Engineer: The target is a bacterial cytosolic protein with multiple CBS domains: MGETINDQVAKHIEIRNNQIVVEVTPQLTNQFGTLSKSVTVAIIEETIKSVMRKHKKLEVMIESLNIFYIRTVQIESEVEVLYTILDMGRNFAKVEVSMESAKQPVAKALIMCQLLDH

The starting nanobody, numbered sequentially like the target, is: QVKLEESGGGSVQTGGSLRLTCAASGRTEDIFLSGWFRQAPGKEREFVSGIFRSGVVIGYADSVKGRFTISRDNAKNTVDLQMNSLKPEDTAIYYCAANDPLIVRLRESGFDYWGQGTQVTVSS

Here is the predicted structure of the unmutated complex.
Amino acid sequence: MGETINDQVAKHIEIRNNQIVVEVTPQLTNQFGTLSKSVTVAIIEETIKSVMRKHKKLEVMIESLNIFYIRTVQIESEVEVLYTILDMGRNFAKVEVSMESAKQPVAKALIMCQLLDH
Amino acid sequence: QVKLEESGGGSVQTGGSLRLTCAASGRTEDIFLSGWFRQAPGKEREFVSGIFRSGVVIGYADSVKGRFTISRDNAKNTVDLQMNSLKPEDTAIYYCAANDPLIVRLRESGFDYWGQGTQVTVSS
Repeated sequence: MGETINDQVAKHIEIRNNQIVVEVTPQLTNQFGTLSKSVTVAIIEETIKSVMRKHKKLEVMIESLNIFYIRTVQIESEVEVLYTILDMGRNFAKVEVSMESAKQPVAKALIMCQLLDH
Repeated sequence: QVKLEESGGGSVQTGGSLRLTCAASGRTEDIFLSGWFRQAPGKEREFVSGIFRSGVVIGYADSVKGRFTISRDNAKNTVDLQMNSLKPEDTAIYYCAANDPLIVRLRESGFDYWGQGTQVTVSS
């Protein structure tokens, strides 16, 4: 069974179905015209909250967020936000977020969530 | 399956204030990002301000920064735009918008649901 280029793209998309897209516009940038760090954190936190609500029907509280900033991103760039649920128990979830632009790493975060009343 | 309705538009003199309200109904729990856009005569629809479902503000257009404040009330399913120190250049049809997909794109194509618009007119 051979895979075509389109099959490989479709498979890649499935692997990254936890992907969110951010367009970097001036409203999202700091005084240097690069994606703001505070906006980056907000996007990560809001993404996790929304994903848990939509796909797991769980409300969550962010207990901790550890982020490493790797590369700045300029206006008019597009950032992909990828998440992976690493572990999930009765009352907690551990989530990893990777941010990329033009296939280059932008940031990486590890988040611990408290799962609320479920 | 989200319906948006704007209210609060009208006429005001330069320096005045208006508060716009966007009421959401339907599957409002699916909303990720809400925002306000405006369209002046002969211009493209432009982003004014956005807010996440949690109430975290994600931005303001430079032209309104410091004068406009976006807020939301999840109990009422409303998103408000408080507009102070209004100028004739703020004259436009103001549109409420929201998206369901996890997309942060602060332009028309980034939003799935739209209200009908409300006119704001600022006279000299």

Analyst: All structures and binding outcomes here come from computed predictions, not measurements.

Engineer: What would you expect from F52→N in the binder's CDR2?

Analyst: Expect much weaker binding. F52 rests against I43 and E46 on a target helix, and with asparagine no reliable pose emerges. A small polar amide probably cannot replace the ring's broad nonpolar surface.

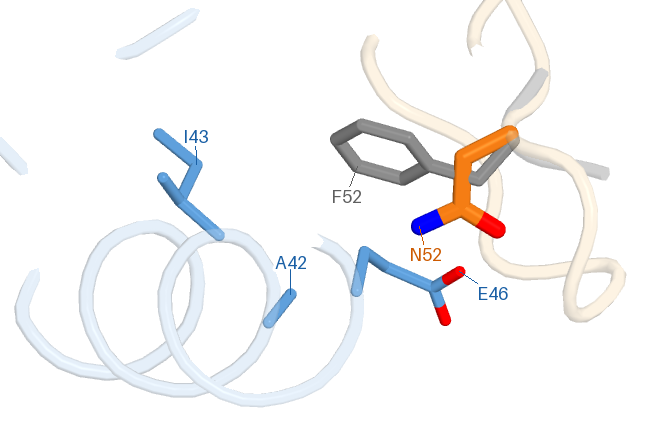
F52→N overlaid on the earlier pose near A42, I43 and E46, with the old side chain gray, the new one orange and target residues blue. The close-ups each come from a single predicted structure, whose polar contacts are dashed; the discussion ignores those that don't recur across predictions.

Engineer: Predict how R53→K, V56→D, I58→S and V104→I together affect complex formation.

Analyst: It is predicted to be strongly disfavoured, with no dependable pose. Originally, binder R53 lies against the target's own R53, V56 grazes target A42 and E46, I58 covers L28, and V104 contacts a target strand. Placing an acid near E46 or stripping cover from L28 could hurt, but no single change can be blamed.

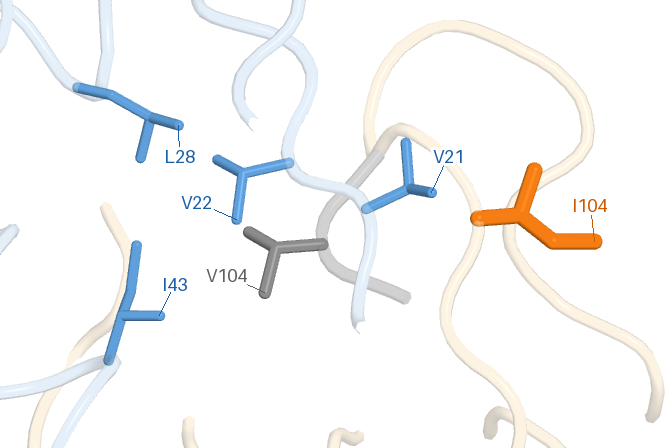
V104→I overlaid on the earlier pose, with target V21, V22, L28 and I43.

Engineer: Could R107→T in CDR3 weaken the interaction?

Analyst: Yes, it likely does. R107 lies along target E23 and forms a salt bridge with it, whereas the short, neutral threonine hardly reaches it. Both length and positive charge seem useful here.

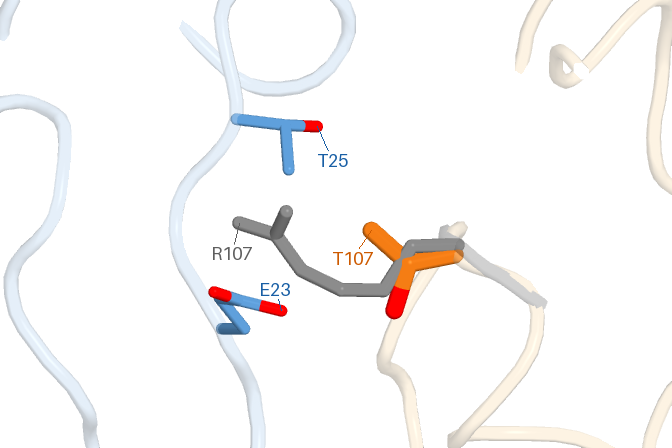
R107→T with target E23 and T25.

Engineer: Do S54→T, V56→L, G59→Y and I103→Y together make the binder stickier?

Analyst: No, it is predicted to be far less sticky. S54 hydrogen-bonds to target E46, while the other three only brush the target: V56 at A42 and E46, G59 at Q27, and I103 at I20 and V21. Every replacement is larger, so crowding may explain why the model cannot place this design with confidence.

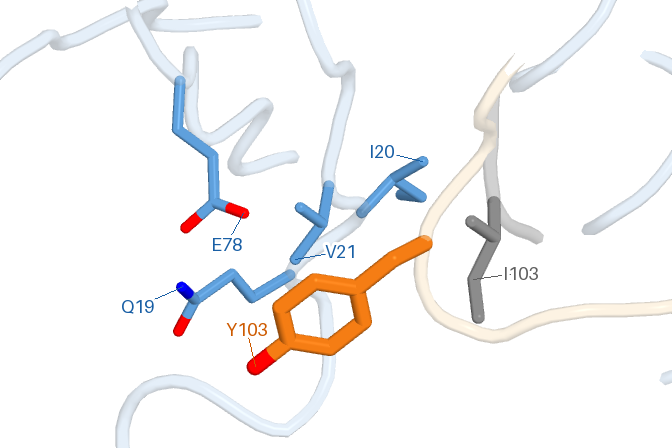
I103→Y overlaid on the earlier pose, with target Q19, I20, V21 and E78.

Engineer: What should we expect from D100→A in CDR3?

Analyst: Roughly unchanged binding is expected, so we keep D100. Its hydrogen bond to target K54 involves backbone, and alanine retains it. The acidic side chain apparently adds little.

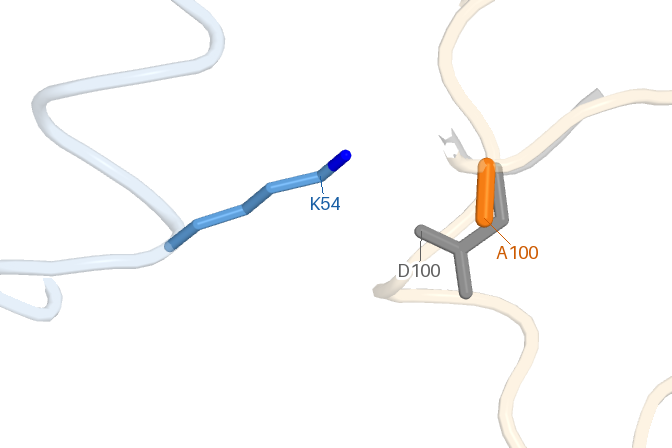
D100→A beside target K54.

Engineer: What does L106→Q do to complex formation?

Analyst: The prediction turns sharply against it, and no convincing pose remains. Binder L106 nestles against target L28. Glutamine is similar in size but polar, which suggests this spot needs a hydrophobic partner.

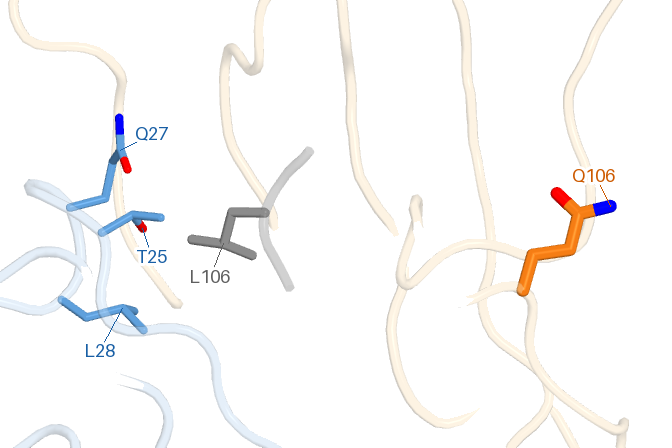
L106→Q overlaid on the earlier pose, with target T25, Q27 and L28.

Engineer: Could F52→M weaken the interaction?

Analyst: Yes, it likely weakens it greatly. The phenylalanine's packing against target I43 and E46 gives way to an uncertain pose. Methionine is nonpolar too, so shape or rigidity may matter as well.

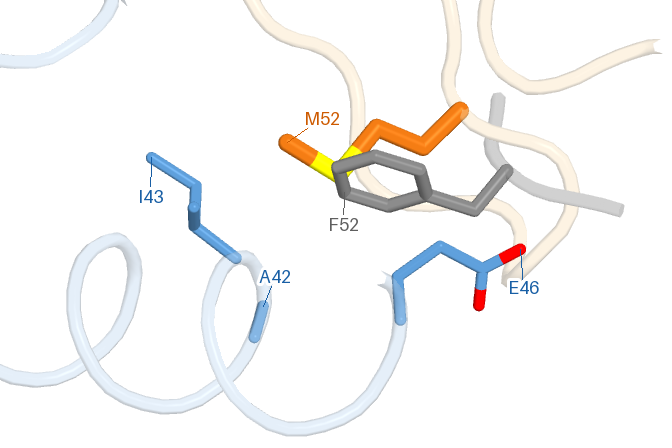
F52→M with target A42, I43 and E46.

Engineer: Does P101→G in CDR3 make the binder stickier?

Analyst: Yes, much stickier by prediction, and this becomes the working design. Proline has no consistent target contact, and glycine only skims K54, so contacts don't explain the gain. Removing proline's backbone constraint may let the loop settle better.

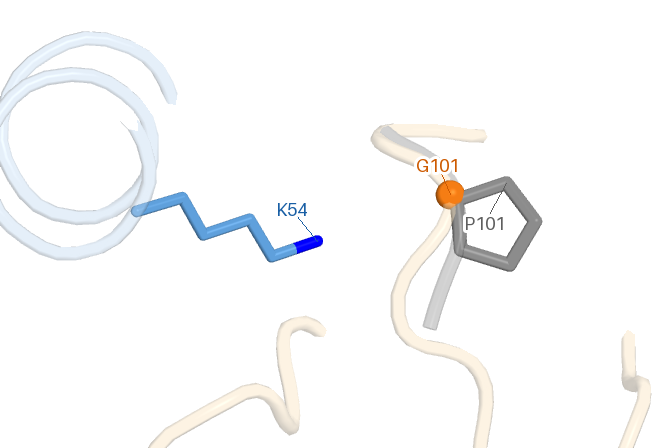
P101→G beside target K54.

Engineer: What would you expect from I103→S on that background?

Analyst: Expect stronger binding, so S103 joins the working design. Isoleucine only brushes target V21, while serine sits against it and hydrogen-bonds to its backbone. Binder G101 also gains a backbone hydrogen bond to target K54. A small hydroxyl seems well suited to the strand's exposed polar edge.

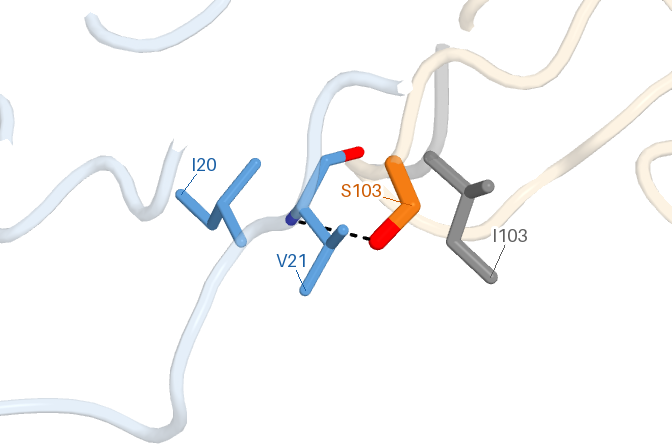
I103→S with target I20 and V21.

Engineer: Predict the effect of F52→V on complex formation.

Analyst: It is predicted to be disfavoured. Valine keeps the ring's contact with target E46, and binder S54 gains a backbone hydrogen bond there, but G101 loses its bond to K54. The smaller side chain probably fills the space less well. The penalty is milder than for asparagine or methionine, though the background differs.

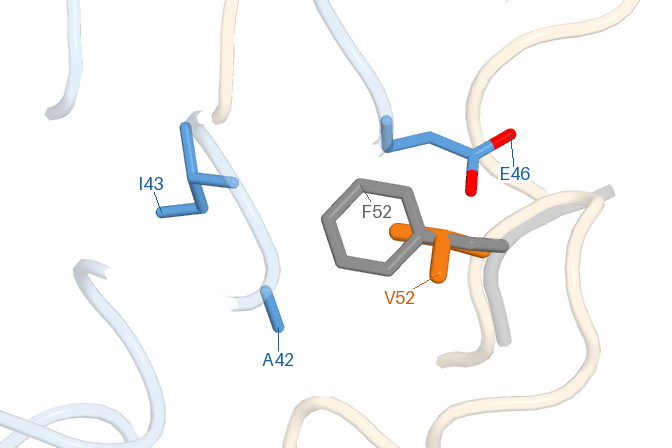
F52→V with target A42, I43 and E46.

Engineer: Could D100→E weaken the interaction?

Analyst: Unlikely; it should stay similar, and the working design stands. Glutamate preserves the backbone hydrogen bond to target K54. Binder E29 and G101 lose theirs to target R53 and K54, respectively, without evident cost. As with alanine, the side chain seems to matter little.

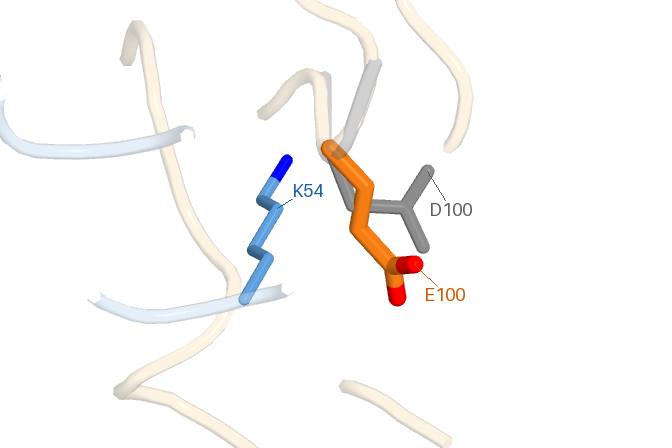
D100→E beside target K54.

Engineer: Is the binder stickier with S54→K?

Analyst: No, it is predicted to be far less sticky. Serine hydrogen-bonds to target E46, and lysine leaves no trustworthy pose. Although its charge complements E46, it may be too long for the space or be repelled by nearby target K49.

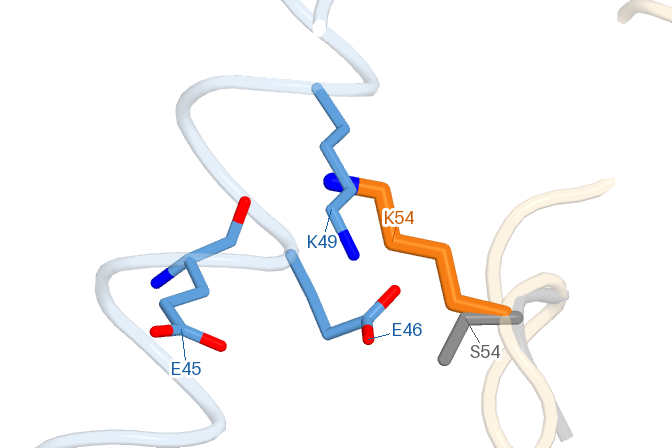
S54→K overlaid on the earlier pose, with target E45, E46 and K49.

Engineer: What would you expect from R107→L?

Analyst: Weaker binding, likely. Leucine gives up the salt bridge to target E23 and only grazes E23 and T25. Binder R105 picks up a bridge to E23, but S103 loses its hold on V21 and G101 its bond to K54. Since threonine also falls short, arginine's charge and reach probably help anchor this loop.

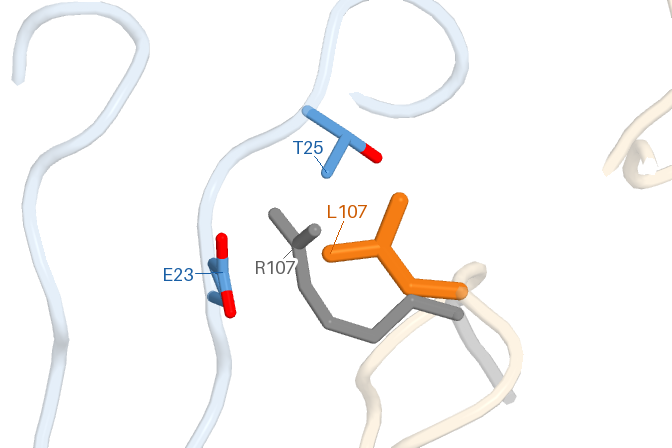
R107→L with target E23 and T25.

Engineer: Predict how E29→Y, D100→E, V104→I and D112→E together affect complex formation.

Analyst: It is predicted to be favoured, and all four enter the working design. In CDR1, Y29 keeps glutamate's backbone hydrogen bond to target R53 and adds packing against it, a pairing that suits an aromatic ring. I104 retains valine's backbone bonds to target V21 and E23 and its contact with V22, while also reaching I43. E100 still bonds to K54, and neither residue at 112 has a lasting target contact. Meanwhile, G101 loses its bond to K54 and R107 its packing against E23.

The added contacts make Y29 and I104 plausible contributors, but neither is isolated. V104→I also appeared in an earlier group predicted to bind far more weakly, so a group's outcome says little about each member.

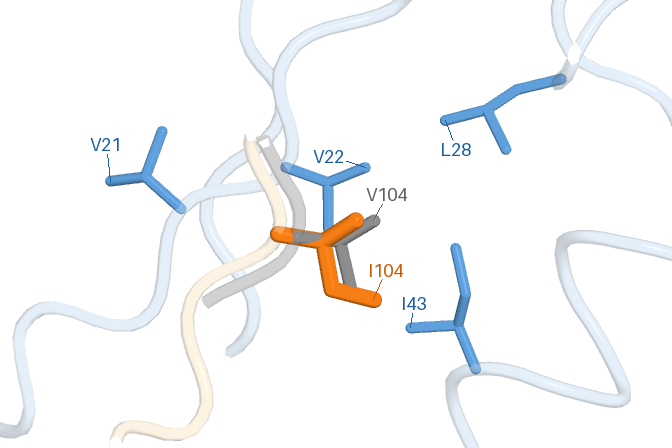
V104→I with target V21, V22, L28 and I43.

Engineer: Could S103→K weaken the interaction?

Analyst: Yes, it likely does. In the working design, serine hydrogen-bonds to the backbone of both target Q19 and V21, whereas lysine makes only glancing contact with I20 and V21. Binder R105 also loses contact with V21, though R107 regains its packing against E23. Like isoleucine, lysine lacks the short hydroxyl that seems to fit here.

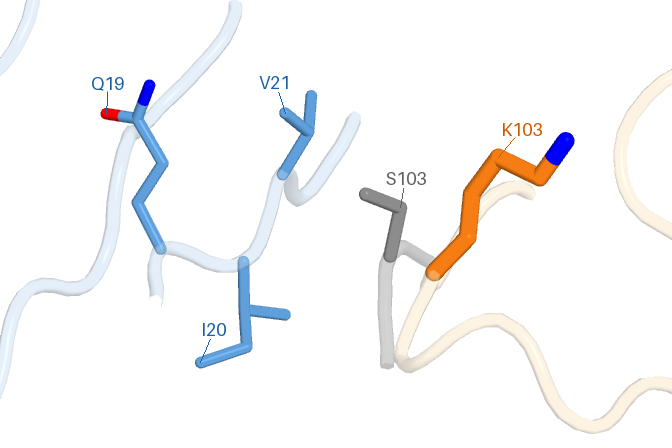
S103→K with target Q19, I20 and V21.

Engineer: Does R53→F make the binder stickier?

Analyst: No, the prediction is about equally sticky, so arginine stays. Phenylalanine keeps the contact with target R53 and removes the close pairing of positive charges. Binder Y29 gains a hydrogen bond to E59, I31 a backbone bond to target R53, and R107 packing against E23. The contacts don't explain why this brings no gain.

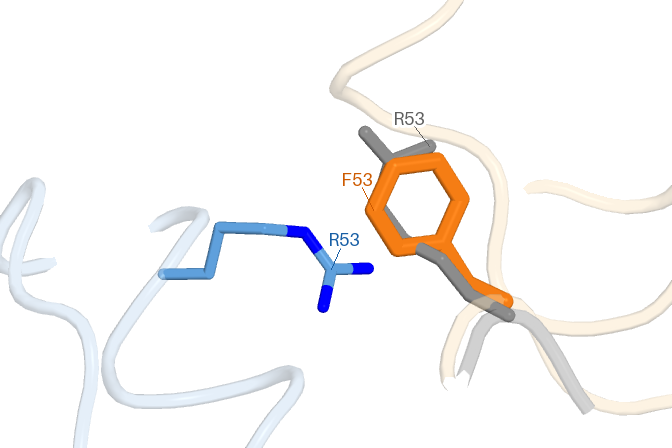
Binder R53→F beside target R53.

Engineer: What would you expect from R53→N, L102→M, S103→A and I104→W together?

Analyst: Expect much weaker binding, with no credible pose. In the working design, binder R53 meets target R53, L102 lies against I20, S103 bonds to Q19 and V21, and I104 fits against V22 and I43. Alanine removes the hydroxyl, and tryptophan could crowd the strand pairing, but these effects cannot be separated.

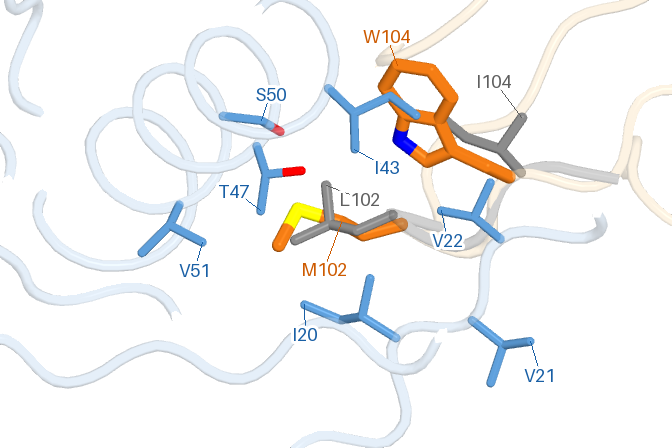
I104→W and L102→M overlaid on the earlier pose, with target I20, V21, V22, I43, T47, S50 and V51.

Engineer: Which design comes out best overall?

Analyst: The one carrying E29→Y, D100→E, P101→G, I103→S, V104→I and D112→E. It has a confidently modelled interface and is predicted to bind far better than the start.

Its sequence is: QVKLEESGGGSVQTGGSLRLTCAASGRTYDIFLSGWFRQAPGKEREFVSGIFRSGVVIGYADSVKGRFTISRDNAKNTVDLQMNSLKPEDTAIYYCAANEGLSIRLRESGFEYWGQGTQVTVSS

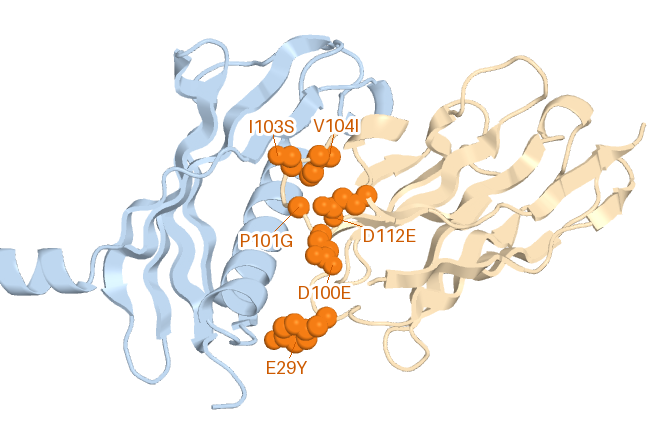
The final complex, with the target pale blue, the binder pale orange and side chains that differ from the start as orange spheres.

Engineer: What does this target want from a binder?

Analyst: The predictions favor a CDR3 that pairs with the target strand around V21 and E23. That means glycine rather than proline at binder position 101, a small hydroxyl at 103, and a medium-sized hydrophobic residue at 104, whose backbone makes the pairing. They also favor leucine at 106 against target L28 and arginine at 107 against E23. Binder I58 on L28, L102 on I20 and R105 on E78 support the modelled interface, though none is changed alone.

Along the target helix, they favor phenylalanine at binder position 52 and serine at 54, both meeting E46. Tyrosine at 29 may help against target R53. Position 100 tolerates alanine or either acid, and 53 tolerates phenylalanine.

They argue against replacing F52 with asparagine, methionine or valine, putting lysine at 54 or 103, making 106 polar, or trading R107 for a shorter, neutral side chain.